The target is a bacterial DUF1257 domain-containing protein: MAAIAATGSTNFEDGVQEVMSKYMSFESQSFANGELLLEALSELGFATVVQGKDLPLDGWDKRAGRTADIIIRRRDVKAHNLLADVGFQRTSSGYIAVIDDMDLDHRLGRDFVVRLQNQYHEAAARKMAKKLGGTLVKERIGKTVKIRVRF

The starting design is a 91-residue minibinder: MKKKIVFIVYNEKGELLAIENNFEKLVSLLPEDRKKILEEIKEFIEENLGDSDNPIVIVIAKVNGRPEVDFYFNEDGDLEEIIKVAKEEAQ

Folding the sequences together gives this model.
């Protein structure tokens, strides 16, 4: 009778371990432009965010000491019933998501980061259209989204 | 870190010129007179797109004339399906 956190160092055989959620970092999926990230978050319904530098994340595992630079405070999105704040930590390659693993599994959905990336791609295409003096036409073809930027 | 970006380039006649996932290789395969639009796209990508496991296909059509740029992605991140749709839409 033991559920084990996915840290890779836990013992499975002879003890009972209390399972705690933990923050996951999505380092292979970064958001280079913070303004586009904010636009994408807003499109998913997360318009209220806190911005700063190395702000503490309020999470279940307080010992981790995680910080972020763009934060969705769980109290600002009560309908999602999150266990922890959702963070986006500034790195040299852009922002990376820092999300509680149980919130991802049971509240936001395992596809949350994919949905955010898709909104981010749409925001990026919109920015390209504006930069180049073009217009944007969006259409959906099955599960594929096409966004045309005309010059 | 890696980018899952695939470029598909067509000329004004609708002829496929290149499919590449490496931008520098793409530039090396195309005539010099297409470099300006590709450099603008490169700068945009570097400034705005980060690393992603979710692929995006960027179609550059009519590269010899008045170019059109299309972004393709899907909910499942199915690169083969995205490329298939992108090619069908380019026709």
């Amino acid at each position: 009778m033991a559920a084990i956190a996915a840290t890779g160092s836990t013992n499975f055989e002879d003890g009972v371990q209390e399972v705690m959620s933990k923050y996951m970092s999505f380092e292979s999926q970064s958001f280079a432009n913070g303004e586009l990230l904010l636009e994408a978050l807003s499109e998913l319904g997360f318009a209220t965010v806190v911005q700063g530098k190395d702000l503490p994340l309020d999470g279940w595992d307080k010992r981790a000491g995680r910080t972020a630079d763009i934060i969705i405070r769980r109290r600002d999105v009560k309908a999602h019933n999150l266990l922890a704040d959702v963070g986006f930590q500034r790195t040299s390659s852009g922002y990376i998501a820092v999300i509680d693993d149980m919130d991802l599994d049971h509240r936001l959905g395992r596809d949350f980061v994919v949905r955010l990336q898709n909104q981010y791609h749409e925001a990026a295409a919109r920015k390209m259209a504006k930069k180049l003096g073009g217009t944007l036409v969006k259409e959906r073809i099955g599960k594929t989204v096409k966004i045309r930027v005309r010059f | 870190m890696k980018k899952k970006i695939v470029f598909i380039v067509y000329n004004e006649k609708g002829e496929l010129l290149a499919i590449e996932n490496n931008f520098e290789k793409l530039v090396s395969l195309l005539p010099e007179d297409r470099k300006k639009i590709l450099e603008e796209i490169k700068e945009f990508i570097e400034e705005n797109l980060g690393d992603s496991d979710n692929p995006i296909v960027i179609v550059i059509a009519k590269v010899n004339g008045r170019p059109e740029v299309d972004f393709y992605f899907n909910e499942d991140g199915d690169l083969e399906e995205i490329i298939k749709v992108a090619k069908e839409e380019a026709q």

The site combines an exposed strand, a helical face and a loop. The binder's fourth strand pairs with target Val145, Ile147 and Val149, while its second helix lies against target Ala124, Lys127 and Met128. The binder loop after that helix meets target Ser28 to Ser30. All structures are computed rather than measured, and every statement about binding is a prediction from a modeled interface. Each trial ranks a variant against the parent sequence, the best design so far.

Trial 1 makes the mutation F73Y, and predicted binding is unchanged. On the fourth strand, tyrosine keeps phenylalanine's packing against target Asn118, His121, Val145 and Ile147 but loses Glu122. The site appears to accept either ring, with no benefit from the hydroxyl, and the parent sequence keeps Phe73.

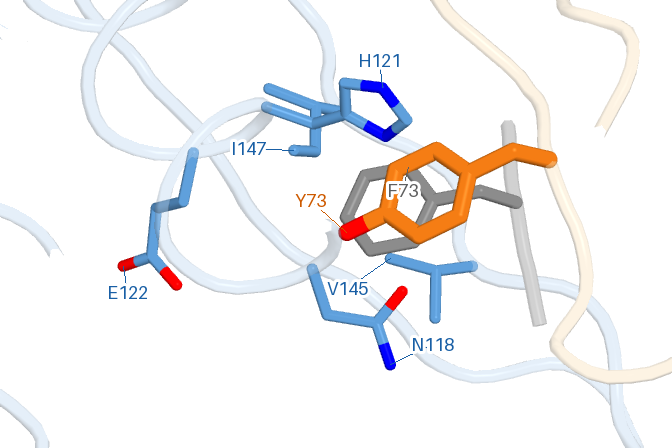
F73Y beside target Asn118, His121, Glu122, Val145 and Ile147, with the old side chain gray, the new one orange and target residues blue. Here and below, any dashes link polar atoms that lie close in one sampled model; the text counts only contacts that most of the models share.

Trial 2 combines I37R and Y72Q, and predicted affinity rises. In the binder's second helix, Arg37 rests against target Phe151 as isoleucine did. On the fourth strand, Gln72 retains tyrosine's contact with target Lys146 but not Thr144. Binder Pro67 also gains a backbone hydrogen bond to target Phe151, which may extend the strand pairing. Neither mutation can be credited alone, and both are carried forward.

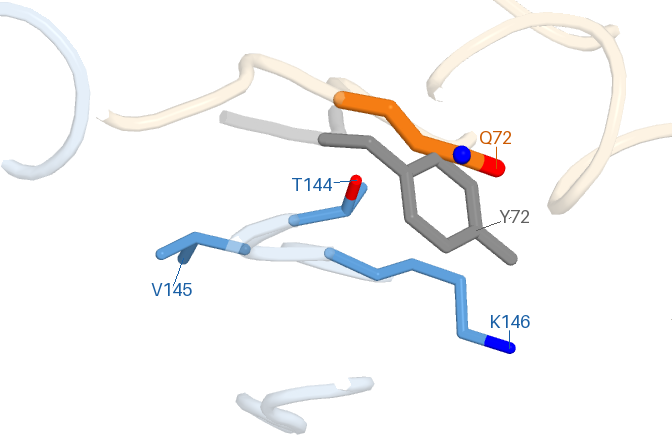
Y72Q with target Thr144, Val145 and Lys146.

In trial 3, P67L gives a better predicted binder. Leucine preserves this strand position's packing and backbone hydrogen bond with target Phe151. Nearby, binder Arg66 now lies against target Arg150 and Phe151, and binder Arg37 hydrogen-bonds to the backbone of target Leu132. Removing proline's constraint may let this region settle around the target's C terminus. Leu67 joins the parent sequence.

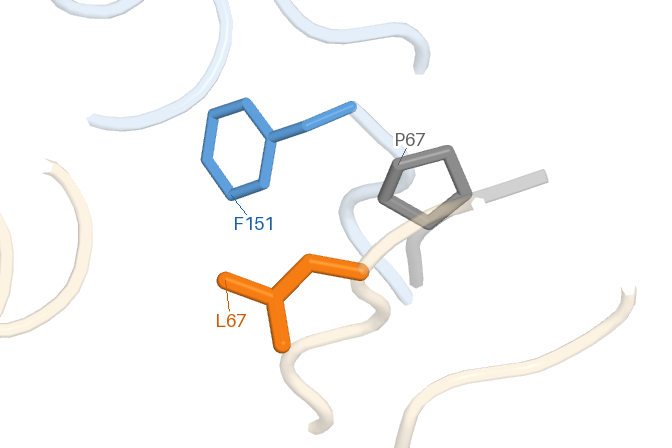
P67L next to target Phe151.

Trial 4 introduces D53K, and predicted binding is greatly reduced. In the binder loop, Asp53 hydrogen-bonds to target Ser28 and Gln29, whereas lysine finds no lasting partner. The bonds from binder Asp51 to target Ser30 also disappear. A short hydrogen-bond acceptor seems to suit this polar patch better than a long, positive side chain, and Asp53 stays.

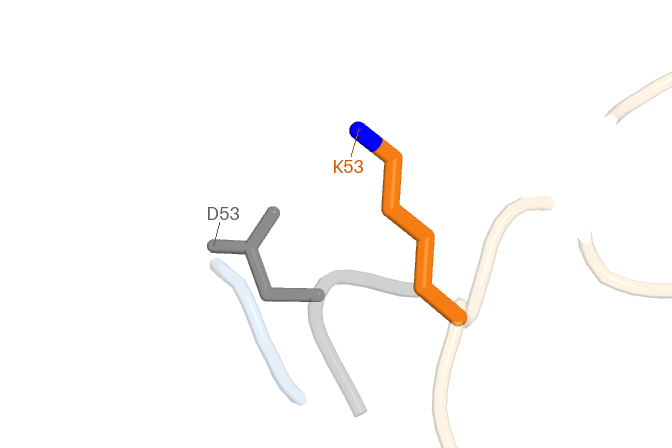
D53K with the old binder laid onto the new pose and no target residue near enough to draw.

With N74A in trial 5, predicted affinity falls sharply. Binder Asn74, at the end of the fourth strand, touches target Lys143 and hydrogen-bonds to Thr144. Alanine does neither, and the binder loop also loses bonds to target Gln29 and Gln117. Asparagine may therefore help position the binder as a whole, and it is retained.

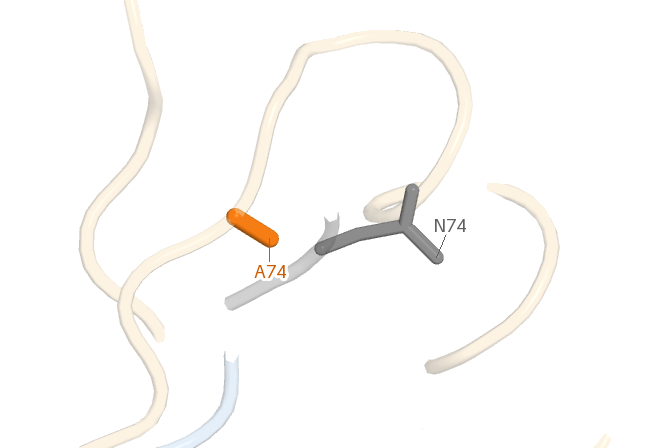
N74A with the old binder overlaid on the new pose and no target residue within drawing range.

Trial 6 pairs R37M with D53S, and the variant is predicted to bind far more weakly. Methionine only grazes target Leu132, giving up arginine's hydrogen bond there and its contact with target Phe151. Serine brushes target Ser28 and Gln117 without aspartate's hydrogen bonds. Either loss could account for the result, and neither mutation is kept.

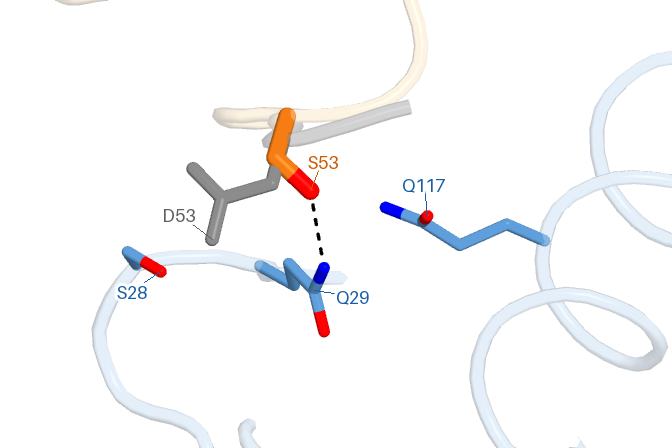
D53S with target Ser28, Gln29 and Gln117.

Trial 7, R66K, leaves predicted binding about the same. At the start of the fourth strand, lysine still lies against target Arg150 and Phe151. Arginine's hydrogen bond to the Phe151 backbone is lost, but so is its close approach to the positive charge of Arg150, and these effects may cancel. The parent sequence keeps Arg66.

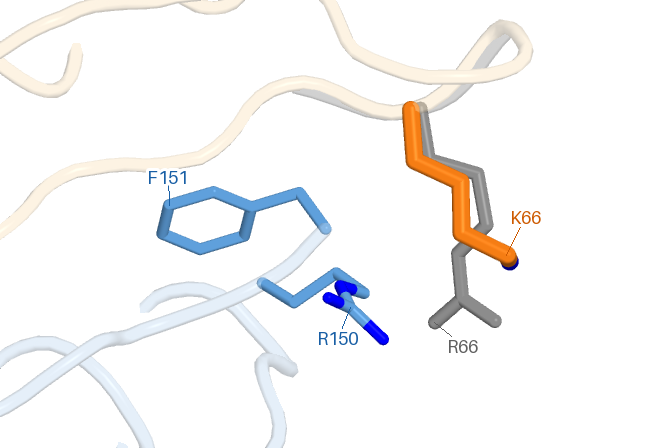
R66K beside target Arg150 and Phe151.

In trial 8, R37Y yields a much poorer predicted binder. Arginine reaches both the backbone of target Leu132 and target Phe151, while tyrosine holds no stable contact. Binder Arg66 and Val69 also lose packing, and binder Glu47 loses its salt bridge to target Lys131. The rigid ring probably cannot reproduce arginine's flexible reach, so Arg37 remains.

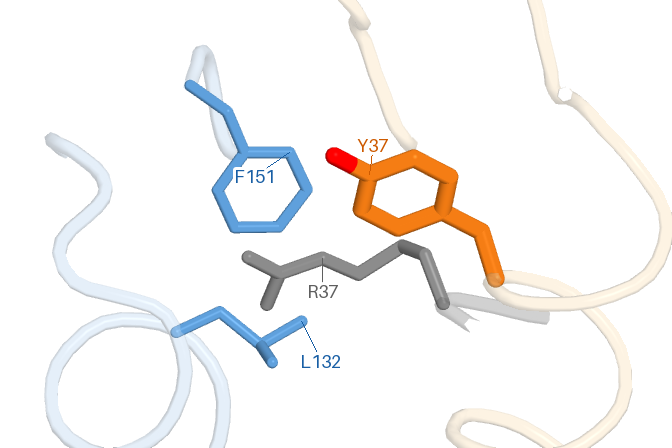
R37Y with target Leu132 and Phe151.

Trial 9 tests E47L, with no appreciable change in predicted affinity. This second-helix position trades its salt bridge to target Lys131 for a glancing contact with target Ala32. The bridge appears dispensable, which suggests that its loss alone does not explain the R37Y result. The mutation is not adopted.

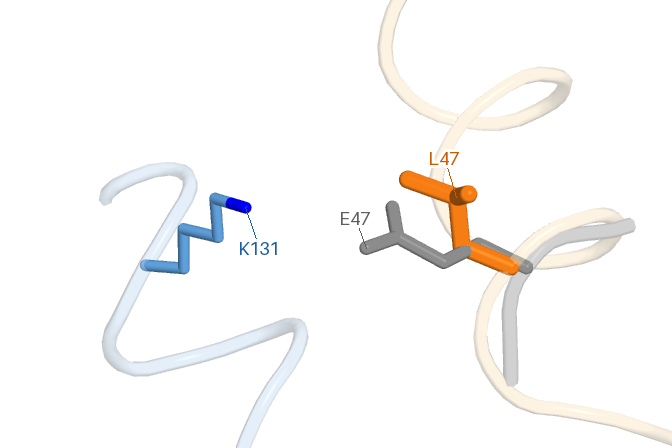
E47L near target Lys131.

Trial 10 combines V69Y and F73L, and the variant is predicted to bind far worse. Both positions lose their backbone hydrogen bonds, to target Val149 and Val145 respectively. Tyrosine keeps target Phe151 but leaves Met128, and leucine retains only target His121 of phenylalanine's partners. Altered side-chain shapes probably disturb the strand pairing, although the two effects cannot be separated. The parent sequence stands.

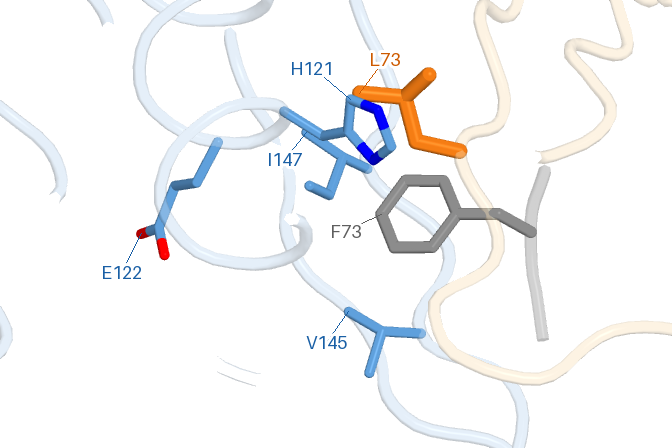
F73L with target His121, Glu122, Val145 and Ile147, the old binder laid onto the new pose.

After E89D in trial 11, predicted binding is unchanged. In the binder's third helix, the shorter acid keeps the salt bridge to target Lys146, adds one to Arg148 and no longer sits close to the like charge of Glu139. Lost packing against target Ile141 may offset these gains, and the binder keeps Glu89.

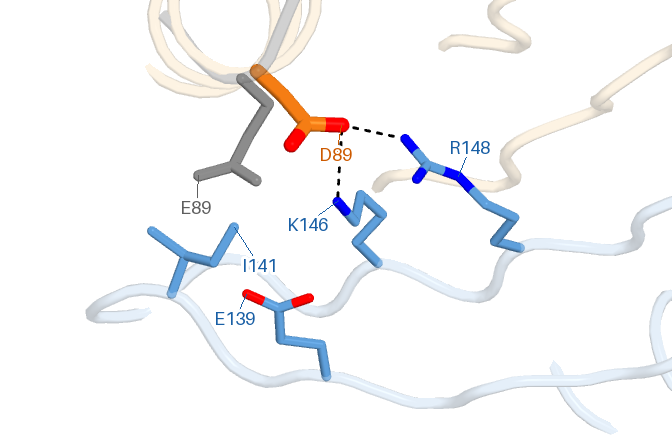
E89D among target Glu139, Ile141, Lys146 and Arg148.

Trial 12 makes N48Q and D76Y, and predicted affinity falls steeply. In the second helix, glutamine preserves the hydrogen bonds to target Asn33, Tyr120 and Lys127, but its packing shifts from target Leu36 to Lys127. In the loop after the fourth strand, tyrosine forfeits aspartate's salt bridge to target Lys143 and forms nothing durable in its place. The missing charge pair is a plausible cause but is not tested alone. Both mutations are dropped.

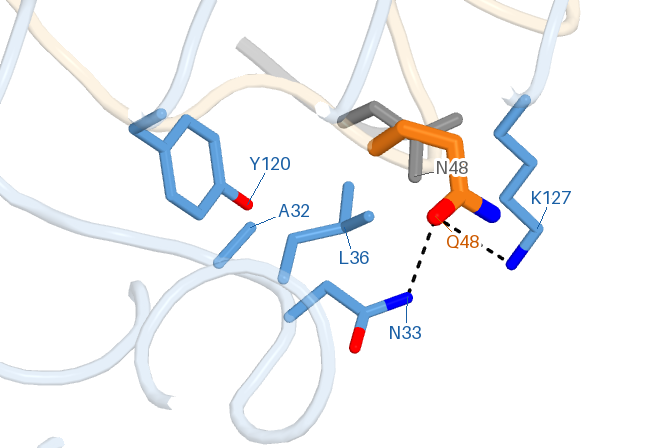
N48Q with target Ala32, Asn33, Leu36, Tyr120 and Lys127.

Trial 13 introduces N54S, and predicted binding is improved. Asparagine hydrogen-bonds to target Asn118, whereas serine bonds to target Gln117. The surrounding loop changes partners too: binder Ser52 replaces Asp51 in bonding to target Ser30, and binder Asp53 gains a backbone bond to target Ser28. The smaller side chain may allow the loop a better fit. Ser54 is carried forward.

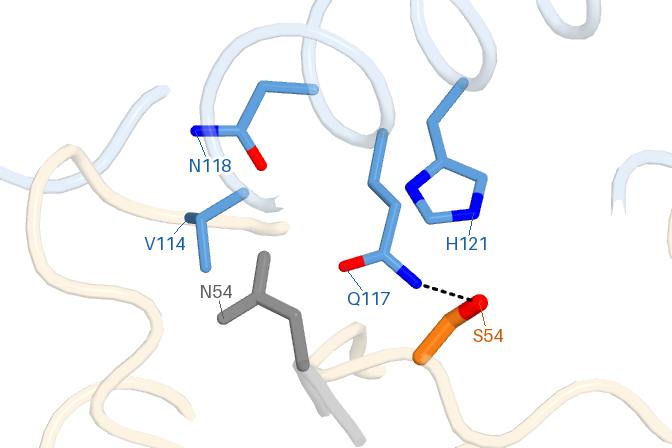
N54S with target Val114, Gln117, Asn118 and His121.

In trial 14, P55Y and V69I together give a far poorer predicted binder. In the loop, tyrosine loses proline's faint contact with target Gln117. On the strand, isoleucine contacts target Phe151 in place of valine's packing against target Met128 and backbone pairing with Val149. A displaced strand, a less constrained loop or both could be responsible, and neither mutation is retained.

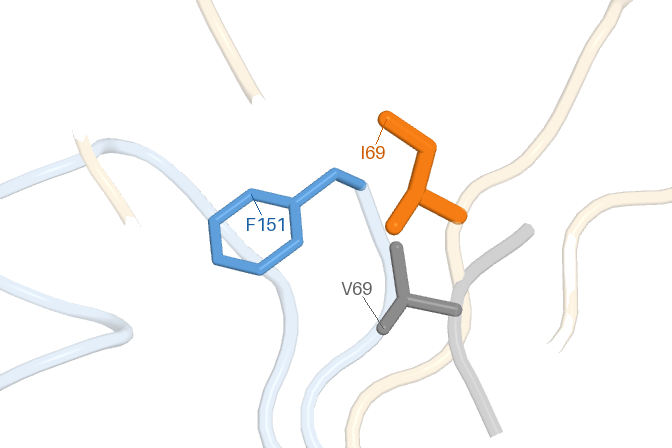
V69I beside target Phe151, with the old binder superimposed on the new pose.

Trial 15 tests I82E, and predicted binding is reduced. In the third helix, isoleucine only skims target Thr144, while glutamate rests against it and forms a hydrogen bond. However, binder Asn74 loses its packing against target Lys143 and Thr144, so the new contact may come at the expense of more useful ones. The binder keeps Ile82.

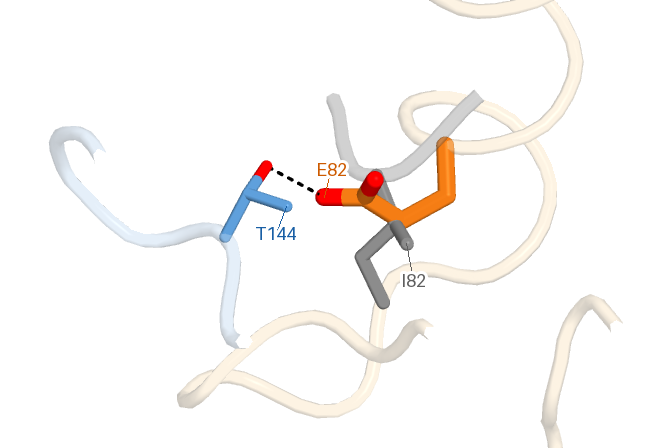
I82E next to target Thr144.

The best variant in the series, from trial 13, carries I37R, N54S, P67L and Y72Q. Its interface is modeled with confidence, and it is predicted to bind far more tightly than the starting design.

Its sequence is: MKKKIVFIVYNEKGELLAIENNFEKLVSLLPEDRKKRLEEIKEFIEENLGDSDSPIVIVIAKVNGRLEVDFQFNEDGDLEEIIKVAKEEAQ

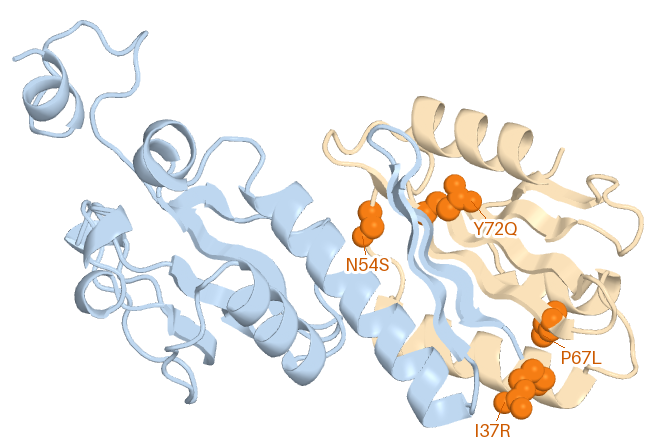
The final complex, with the target pale blue, the binder pale orange and side chains that differ from the start as orange spheres.

The predictions favor a binder whose fourth strand stays paired with the target from Val145 to Phe151. On the binder, that strand does best with leucine over proline at 67, valine at 69 and an aromatic ring at 73, alongside Phe71 against the target helix and a polar Asn74 near target Lys143 and Thr144. Around the strand, the favored binder has Arg37 reaching target Leu132 and Phe151, the short polar Asp53 and Ser54 in the loop, Asn48 bonding to target Asn33 and Lys127, and an acid at 76 facing target Lys143. The preferences at 48, 69, 73 and 76, like that for Gln72, rest on paired mutations and are less certain.

Binder positions 47, 66 and 89 tolerate the substitutions tried. The predictions argue against tyrosine at 37, lysine at 53, alanine at 74 and glutamate at 82, and against combinations that break the backbone pairing between the two strands.